The target was a DNA-binding HxlR family transcriptional regulator from Crossiella, or possibly one domain of it. Its sequence: MGNRIDWLGIYRTTRQLHTEWSTAVLAALYGGPLRYMVLRRTMQDGDLAQGKILHDSVLNKTLQILLSEGLIWRKDMTIGMQSIVCYGLTDTAVDLIDRLNTAVPRASERVAR

The site was a largely helical surface, where leucines and other nonpolar side chains lay among arginines and acidic residues. The starting design was an 85-residue minibinder: NLLKYILDLIGESMGDEQAEQMKSKLAEKVEADPNMSLEEKLEAVLESAMEVLEENPDLSEKKKKRVRQVAFLVGLFISLLFANQ

Modelled complex:
């Protein structure tokens, strides 16, 4: 027990902390790539925010996680002294989301059974 | 059946032998806790999948990455499904 790391507990805690906003990012990008400020506004104005405030530090951490998982891509552009950053779903993410969406029963259907 | 579909989806990414290992690990977890909810069983699937990856280091990096991606998205969907619980 002394040197044993609870990797499963770490995974659960990490997933729980970012699950809400991760889903919101994927939902916002499902319609196509967005610039950072448009992404943030879309997430904040969307139903998945549930009235909570989206902080930049949380969004940036969430984006790093999704990048590392290969579920989104980032494209940086510098025009003069201005930096423009865009995010989009990878083809892998679109494929998996589409497959999961067809598998998961709608809420009204699953409760009845 | 949602549980079976998720098992098959993740198992598709790992290969038949590893998918059976995952199912065996899930069966052990369910047997140890006979009162598991559906949410807990789905999380146990994710746990079992990660254990199979750890126990099979010879799997290709491409295959391991695909399994992790599927498990991550399944985890997000589990949270969405049970957010109102």

All structures and binding effects here were computed, not measured, and may be mistaken. Each mutant was compared with the parent sequence, meaning the best design up to that point.

The binder with Y5E was predicted to bind about as avidly as the parent sequence, which was kept. Tyr5, in the binder's first helix, lay against the target's Ala103, and glutamate did the same. That contact apparently did not need a ring.

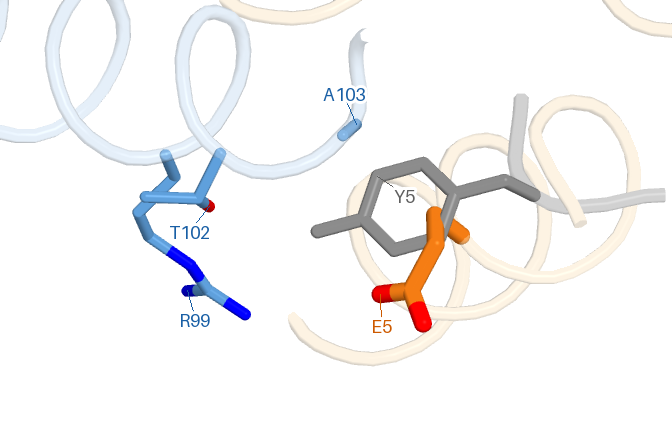
Y5E near the target's Arg99, Thr102 and Ala103, with the old side chain gray, the new one orange and target residues blue. In every panel, a dashed line is a polar contact in that particular model; the text counts only contacts that most of the models share.

With Y5F, modelled binding was again much like that of the parent sequence, so Tyr5 stayed. Phenylalanine, which lacks tyrosine's hydroxyl, packed against the target's Arg99 and Leu100 as well as Ala103, but the broader contact brought no clear benefit.

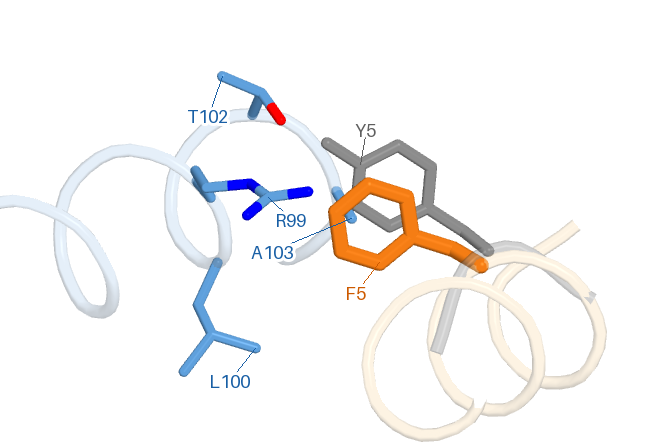
Y5F with the target's Arg99, Leu100, Thr102 and Ala103.

The L53M mutant's predicted affinity increased, and it became the parent sequence. Neither leucine nor methionine at this position in the binder's third helix touched the target consistently, so the contacts left the gain unexplained. The longer, more flexible methionine may have changed how the binder's helices sat together.

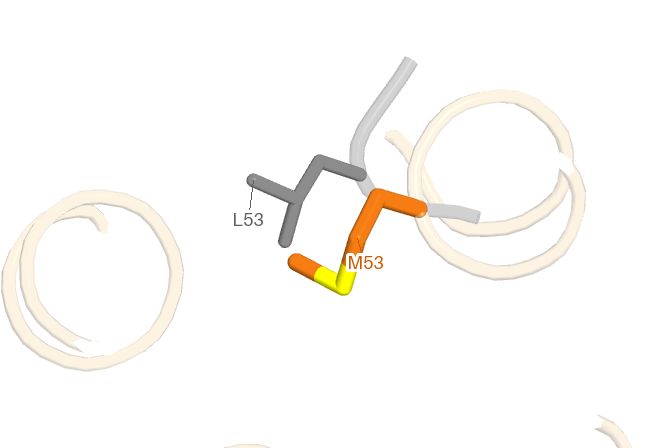
L53M, with no target residue close enough to be drawn.

The form combining L38F, E43L and R68K was computed to grip the target less tightly and was dropped. The binder's Glu43 had formed a salt bridge with the target's Arg15, which uncharged leucine only grazed. Arg68, in the fourth helix, had rested on the target's Trp7 and paired with its Glu69; lysine kept the charge but only brushed Glu69. Binder position 38 stayed off the interface. The binder's Glu39 took up a salt bridge to Arg15, while its Ser79 lost a hydrogen bond there. The lost pairings plausibly outweighed the new one.

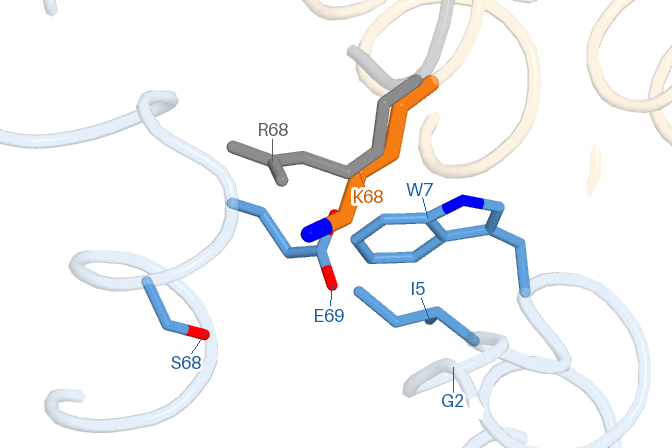
R68K near the target's Trp7, Ser68 and Glu69.

The E12I, E47D and V70W mutant was expected to bind far less tightly than the parent sequence and was discarded. No reliable complex emerged, leaving only the old contacts as clues. The binder's Glu12 had paired with the target's Arg99, Glu47 had grazed the target's Leu8 and Arg12, and Val70 had sat against the target's Leu96. Isoleucine cannot form a salt bridge, and tryptophan may have been too bulky, but no replacement could be singled out.

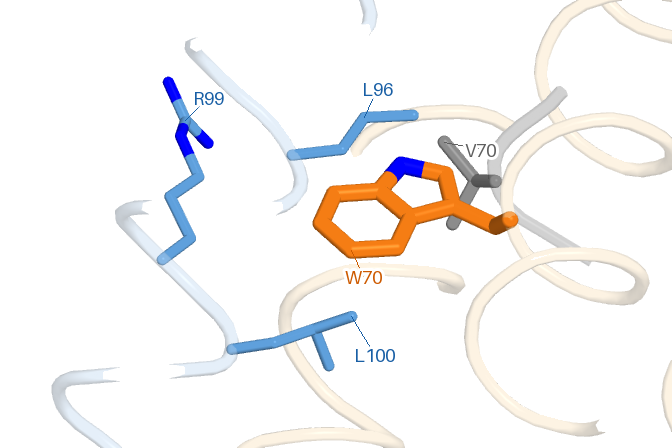
V70W with the target's Leu96, Arg99 and Leu100.

The binder with V74T was predicted to bind about as avidly as the parent sequence, and the replacement was not adopted. Valine and threonine are similar in shape, and both only skimmed the target's Leu100.

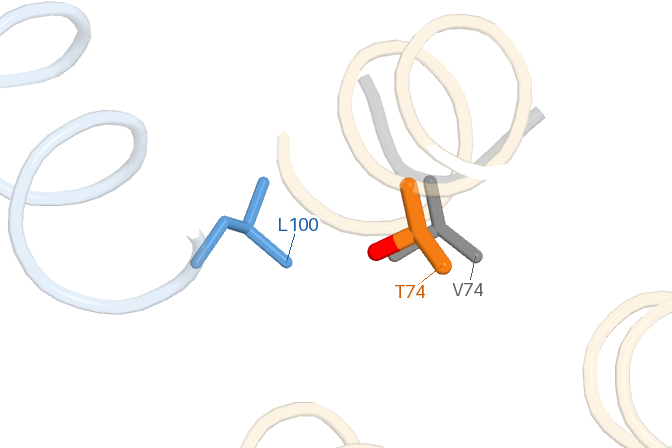
V74T beside the target's Leu100.

For L9W, R68V and N84T together, modelled binding was far looser, and the mutant was set aside without a trustworthy bound structure. The binder's Leu9 had fitted against the target's Arg99 and Leu100, where tryptophan would need more room. Valine could not reproduce Arg68's salt bridge to the target's Glu69, and probably could not reach its Trp7. The binder's Asn84, in a loop, had only brushed the target's Gln50.

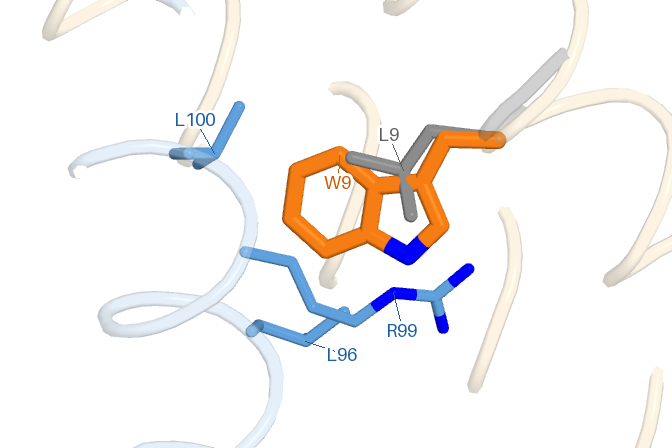
L9W laid onto the earlier design's pose, with the target's Leu96, Arg99 and Leu100.

The F72R mutant's predicted affinity decreased, so Phe72 was retained. This ring in the binder's fourth helix had nestled among the target's Ile65, Leu66, Glu69 and Leu71. Arginine still touched Glu69 and Leu71, added a salt bridge to Glu69, and hydrogen-bonded to the target's Thr14, but it left Ile65 and Leu66. The binder's Glu43 also gained packing on the target's Arg15. Covering the nonpolar side chains seemed to be worth more than the new polar bonds.

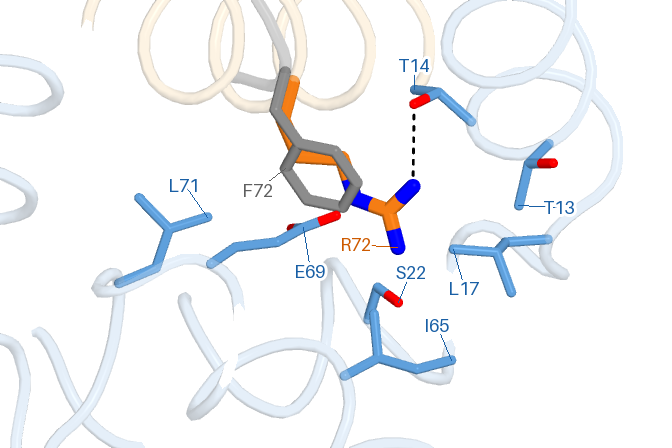
F72R among the target's Thr14, Ile65, Glu69 and Leu71.

The form carrying K65M, A71V and L80R was computed to grip the target more tightly and became the parent sequence. All lay in the binder's fourth helix. Met65 and Val71 lightly touched the target's Glu69 and Tyr11, respectively, where their predecessors had made no lasting contact. Leu80 had rested on the target's Thr23, whereas the longer arginine reached its Leu48. A slightly wider footprint may have helped, though the credit could not be divided.

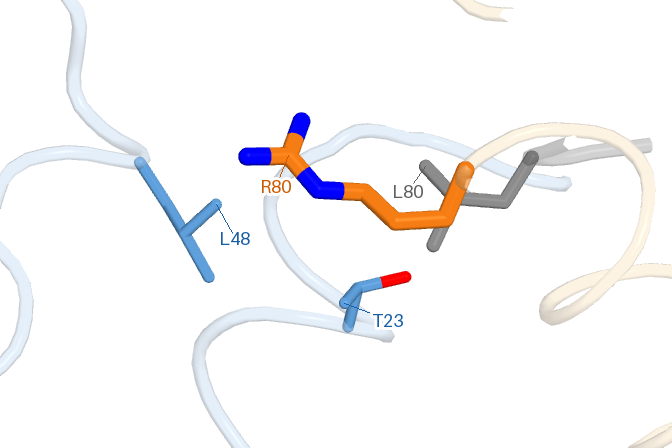
L80R with the target's Thr23 and Leu48.

The I10V, K64Q and V74T mutant was expected to bind more tightly than the parent sequence, and it was carried forward. Binder position 10 remained off the interface, Gln64 met the target's Trp7 where lysine had not, and Thr74 now packed properly against the target's Leu100. The binder's Glu54 gained a hydrogen bond to the backbone of the target's Leu8, and Val71 settled onto the target's Tyr11, although Arg80 left the target's Leu48. Since V74T alone had been neutral, the gain probably depended on the other replacements or the changed background.

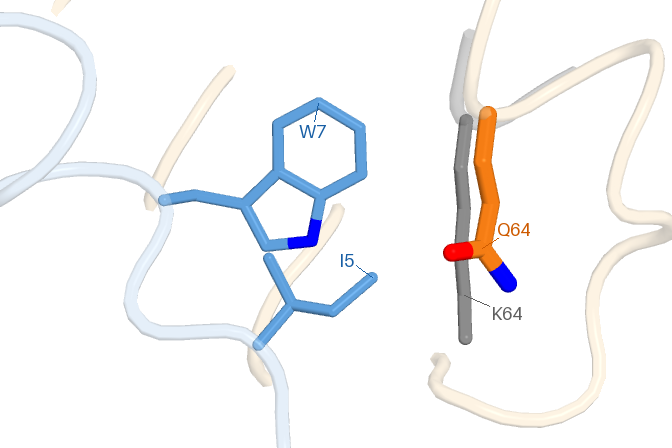
K64Q near the target's Ile5 and Trp7.

The binder with I6M, E54S and G75E was predicted to bind less avidly than the parent sequence and was rejected. Its Met6 made fuller contact with the target's Leu100 than isoleucine had. Glu75 formed a salt bridge with the target's Arg15, in place of glycine's backbone hydrogen bond. However, Glu54 had packed on the target's Trp7 and hydrogen-bonded to the backbone of Trp7 and Leu8, despite the like-charged Asp6 nearby, and the short serine merely grazed Trp7. The binder's Met50 also left Leu8, and its Ser79 lost the bond to Arg15. These losses apparently exceeded the gains.

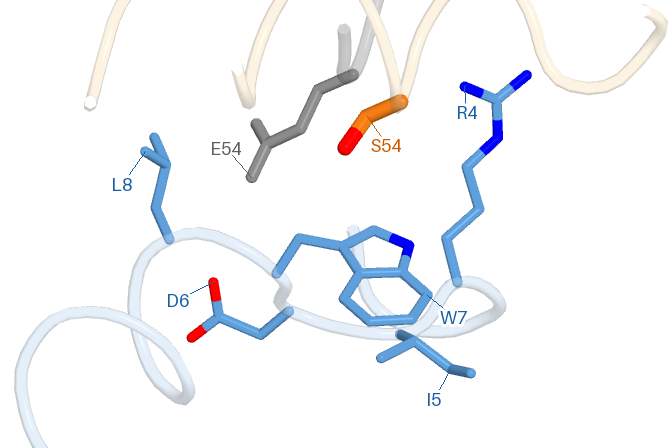
E54S with the target's Asp6, Trp7 and Leu8.

With E12A, F72Y and L76Y, modelled binding was far looser, and the parent sequence stood. The complex could not be placed with confidence. Alanine removed the charge that had paired the binder's Glu12 with the target's Arg99. Tyrosine added a hydroxyl to Phe72, whose surroundings were largely nonpolar, and enlarged Leu76, which had lain against the target's Thr19 and Ser22. Lost charge, buried polarity or crowding could each have contributed.

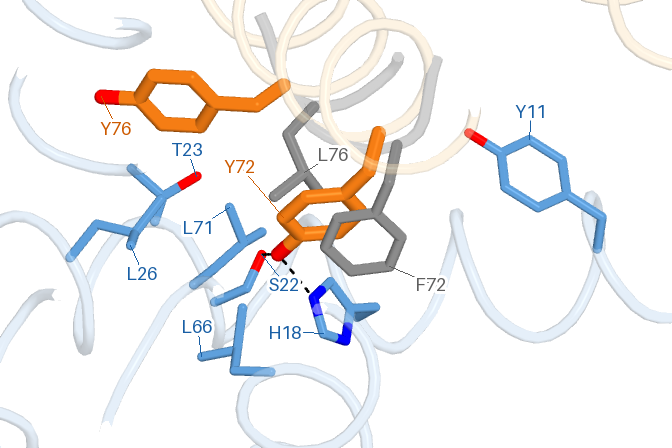
F72Y and L76Y near the target's Ser22, Thr23, Leu66 and Leu71.

The Y5F, L26V and V67I mutant's predicted affinity was roughly maintained, and none of these replacements was kept. The binder's Tyr5 now hydrogen-bonded to the backbone of the target's Arg99; phenylalanine lost that bond but still packed on Arg99 and Ala103. Binder positions 26 and 67 had no regular target contact before or after. The binder's Glu54, Gln64 and Phe72 lost contacts with the target's Leu8, Trp7 and Thr14, respectively, at no evident net cost.

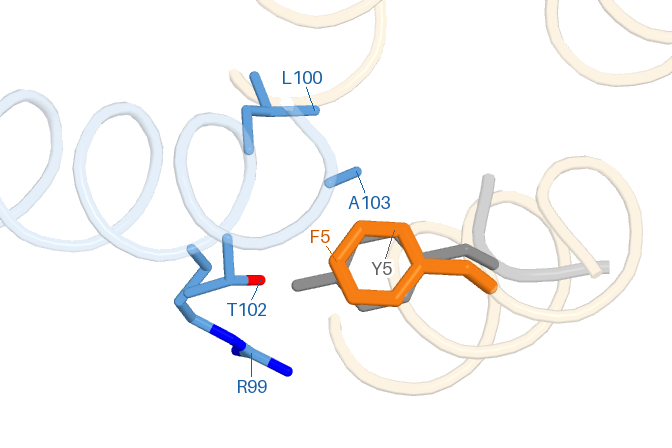
Y5F beside the target's Arg99, Leu100 and Ala103.

The form with L46F, E55F and L73F was computed to grip the target far less tightly, gave no dependable bound arrangement, and was dropped. The binder's Leu46 had rested on the target's Tyr11, and Leu73 on the target's Leu71 and Leu96, while Glu55 had made no consistent contact. Rigid rings may have overfilled spaces that suited leucine.

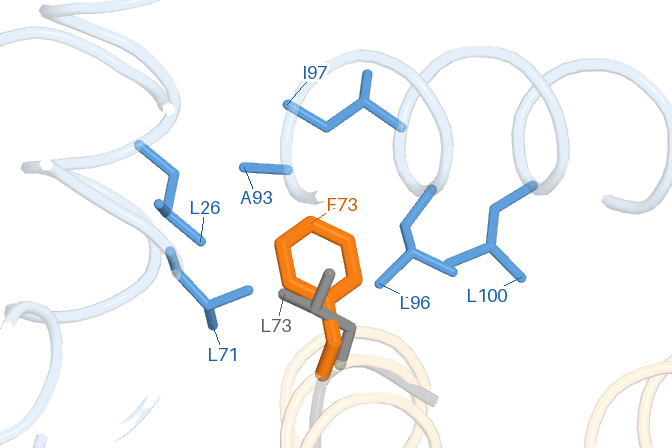
L73F among the target's Leu71, Leu96, Ile97 and Leu100.

The E54A, R68L and F77L mutant was expected to bind far less tightly than the parent sequence and was also discarded. Its position on the target was uncertain. Alanine could not supply Glu54's hydrogen bonds to the target's backbone, nor leucine Arg68's salt bridge to the target's Glu69. The binder's Phe77 had covered the target's Leu100 and Val104, and leucine offered less surface. Any of these could have mattered.

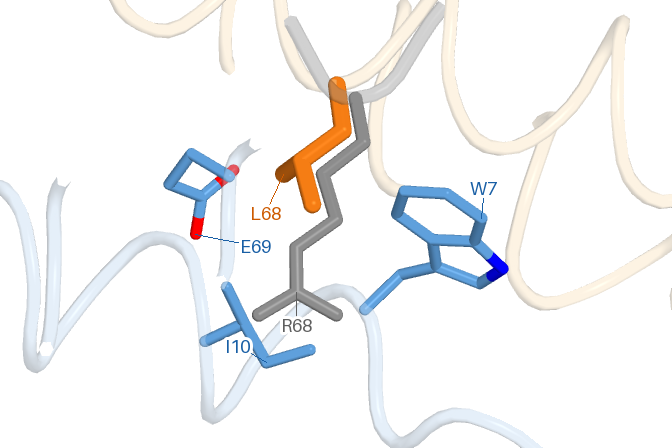
R68L with the target's Trp7, Ile10 and Glu69.

The binder with Y5F alone was predicted to bind about as avidly as the current parent sequence, which was unchanged. The ring stayed against the target's Arg99 and Ala103, so the lost hydrogen bond to Arg99's backbone appeared dispensable.

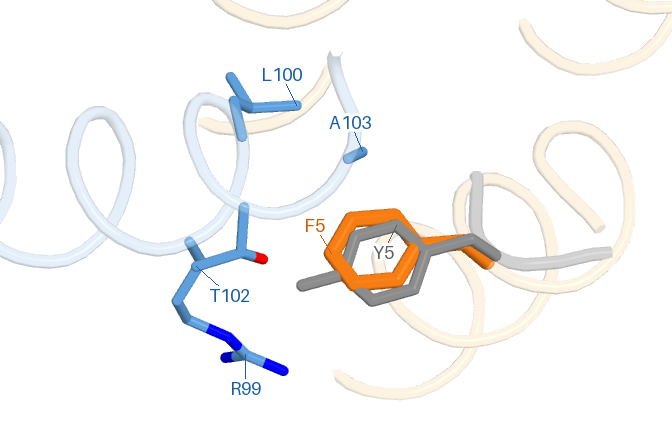
Y5F near the target's Arg99, Thr102 and Ala103.

With V67I alone, modelled binding was tighter, and this mutant became the parent sequence. Neither side chain made steady contact with the target. Elsewhere, the binder's Glu47 came to rest on the target's Tyr11, while Gln64 left the target's Trp7. The extra carbon may have adjusted packing within the binder, a benefit not seen when Y5F and L26V accompanied it.

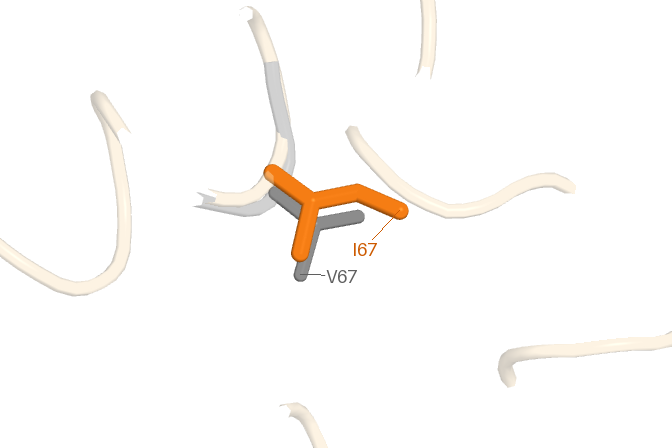
V67I, with no target residue near enough to be drawn.

The M53L mutant's predicted affinity decreased sharply, so Met53 stayed. By now the methionine packed against the target's Trp7, a contact that the shorter, branched leucine did not hold. The binder's Glu43 also lost a hydrogen bond to the target's Tyr11, Glu47 lost its packing there, and Glu54 no longer sat near the target's Asp6. This suggested that methionine helped seat the whole third helix, consistent with its earlier gain.

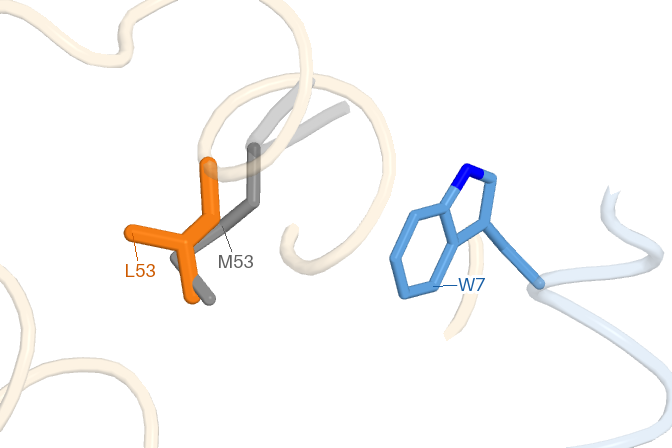
M53L beside the target's Trp7.

The form combining Y5D, V70L and L76I was computed to grip the target far less tightly and was rejected. Aspartate gave up Tyr5's contacts with the target's Arg99 and scarcely reached its Ala103. The binder's Leu70 met the target's Leu96 as valine had. Isoleucine, which branches nearer the backbone, traded Leu76's packing on the target's Thr19 and Ser22 for glancing touches. The binder's Glu51 gained contact with the target's Leu8, while Glu47 left its Tyr11. Poorer fit at positions 5 and 76 was a plausible cause, though neither replacement was tested alone.

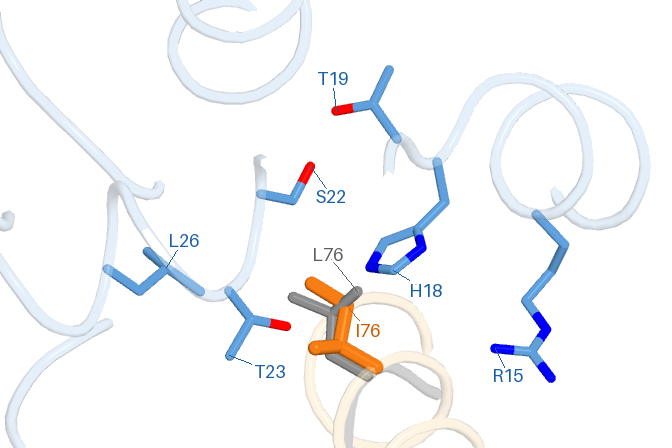
L76I with the target's Thr19, Ser22, Thr23 and Leu26.

The best design carried I10V, L53M, K64Q, K65M, V67I, A71V, V74T and L80R, and was predicted to bind far better than the starting design, with a confidently modelled interface. Its sequence: NLLKYILDLVGESMGDEQAEQMKSKLAEKVEADPNMSLEEKLEAVLESAMEVMEENPDLSEKKQMRIRQVVFLTGLFISRLFANQ

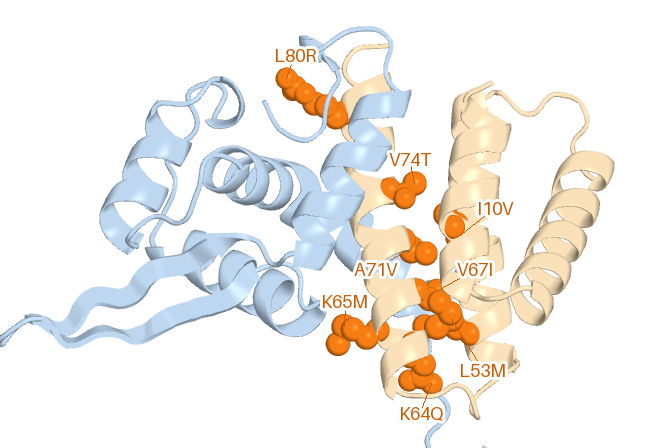
The final complex, with the target pale blue, the binder pale orange and side chains that differ from the start as orange spheres.

The predictions favored a nonpolar fourth helix: Phe72 against the target's Ile65, Leu66 and Leu71, Val70 and Leu73 against its Leu96, Leu76 against its Thr19 and Ser22, and Phe77, joined by the first helix's Leu9, against its Leu100. Around these, they favored the acidic Glu12 and Glu43 opposite the target's Arg99 and Arg15, Arg68 opposite its Glu69, and Glu54 reaching the backbone of its Trp7 and Leu8. Single replacements supported phenylalanine over arginine at binder position 72, methionine at 53 beside the target's Trp7, and isoleucine at 67 off the interface, while position 5 tolerated tyrosine, phenylalanine or glutamate. The other preferences rested on contacts and combined replacements. On that weaker evidence, the predictions disfavored putting large aromatic residues in place of well-packed leucines or Val70, and removing the charged side chains around the nonpolar patch.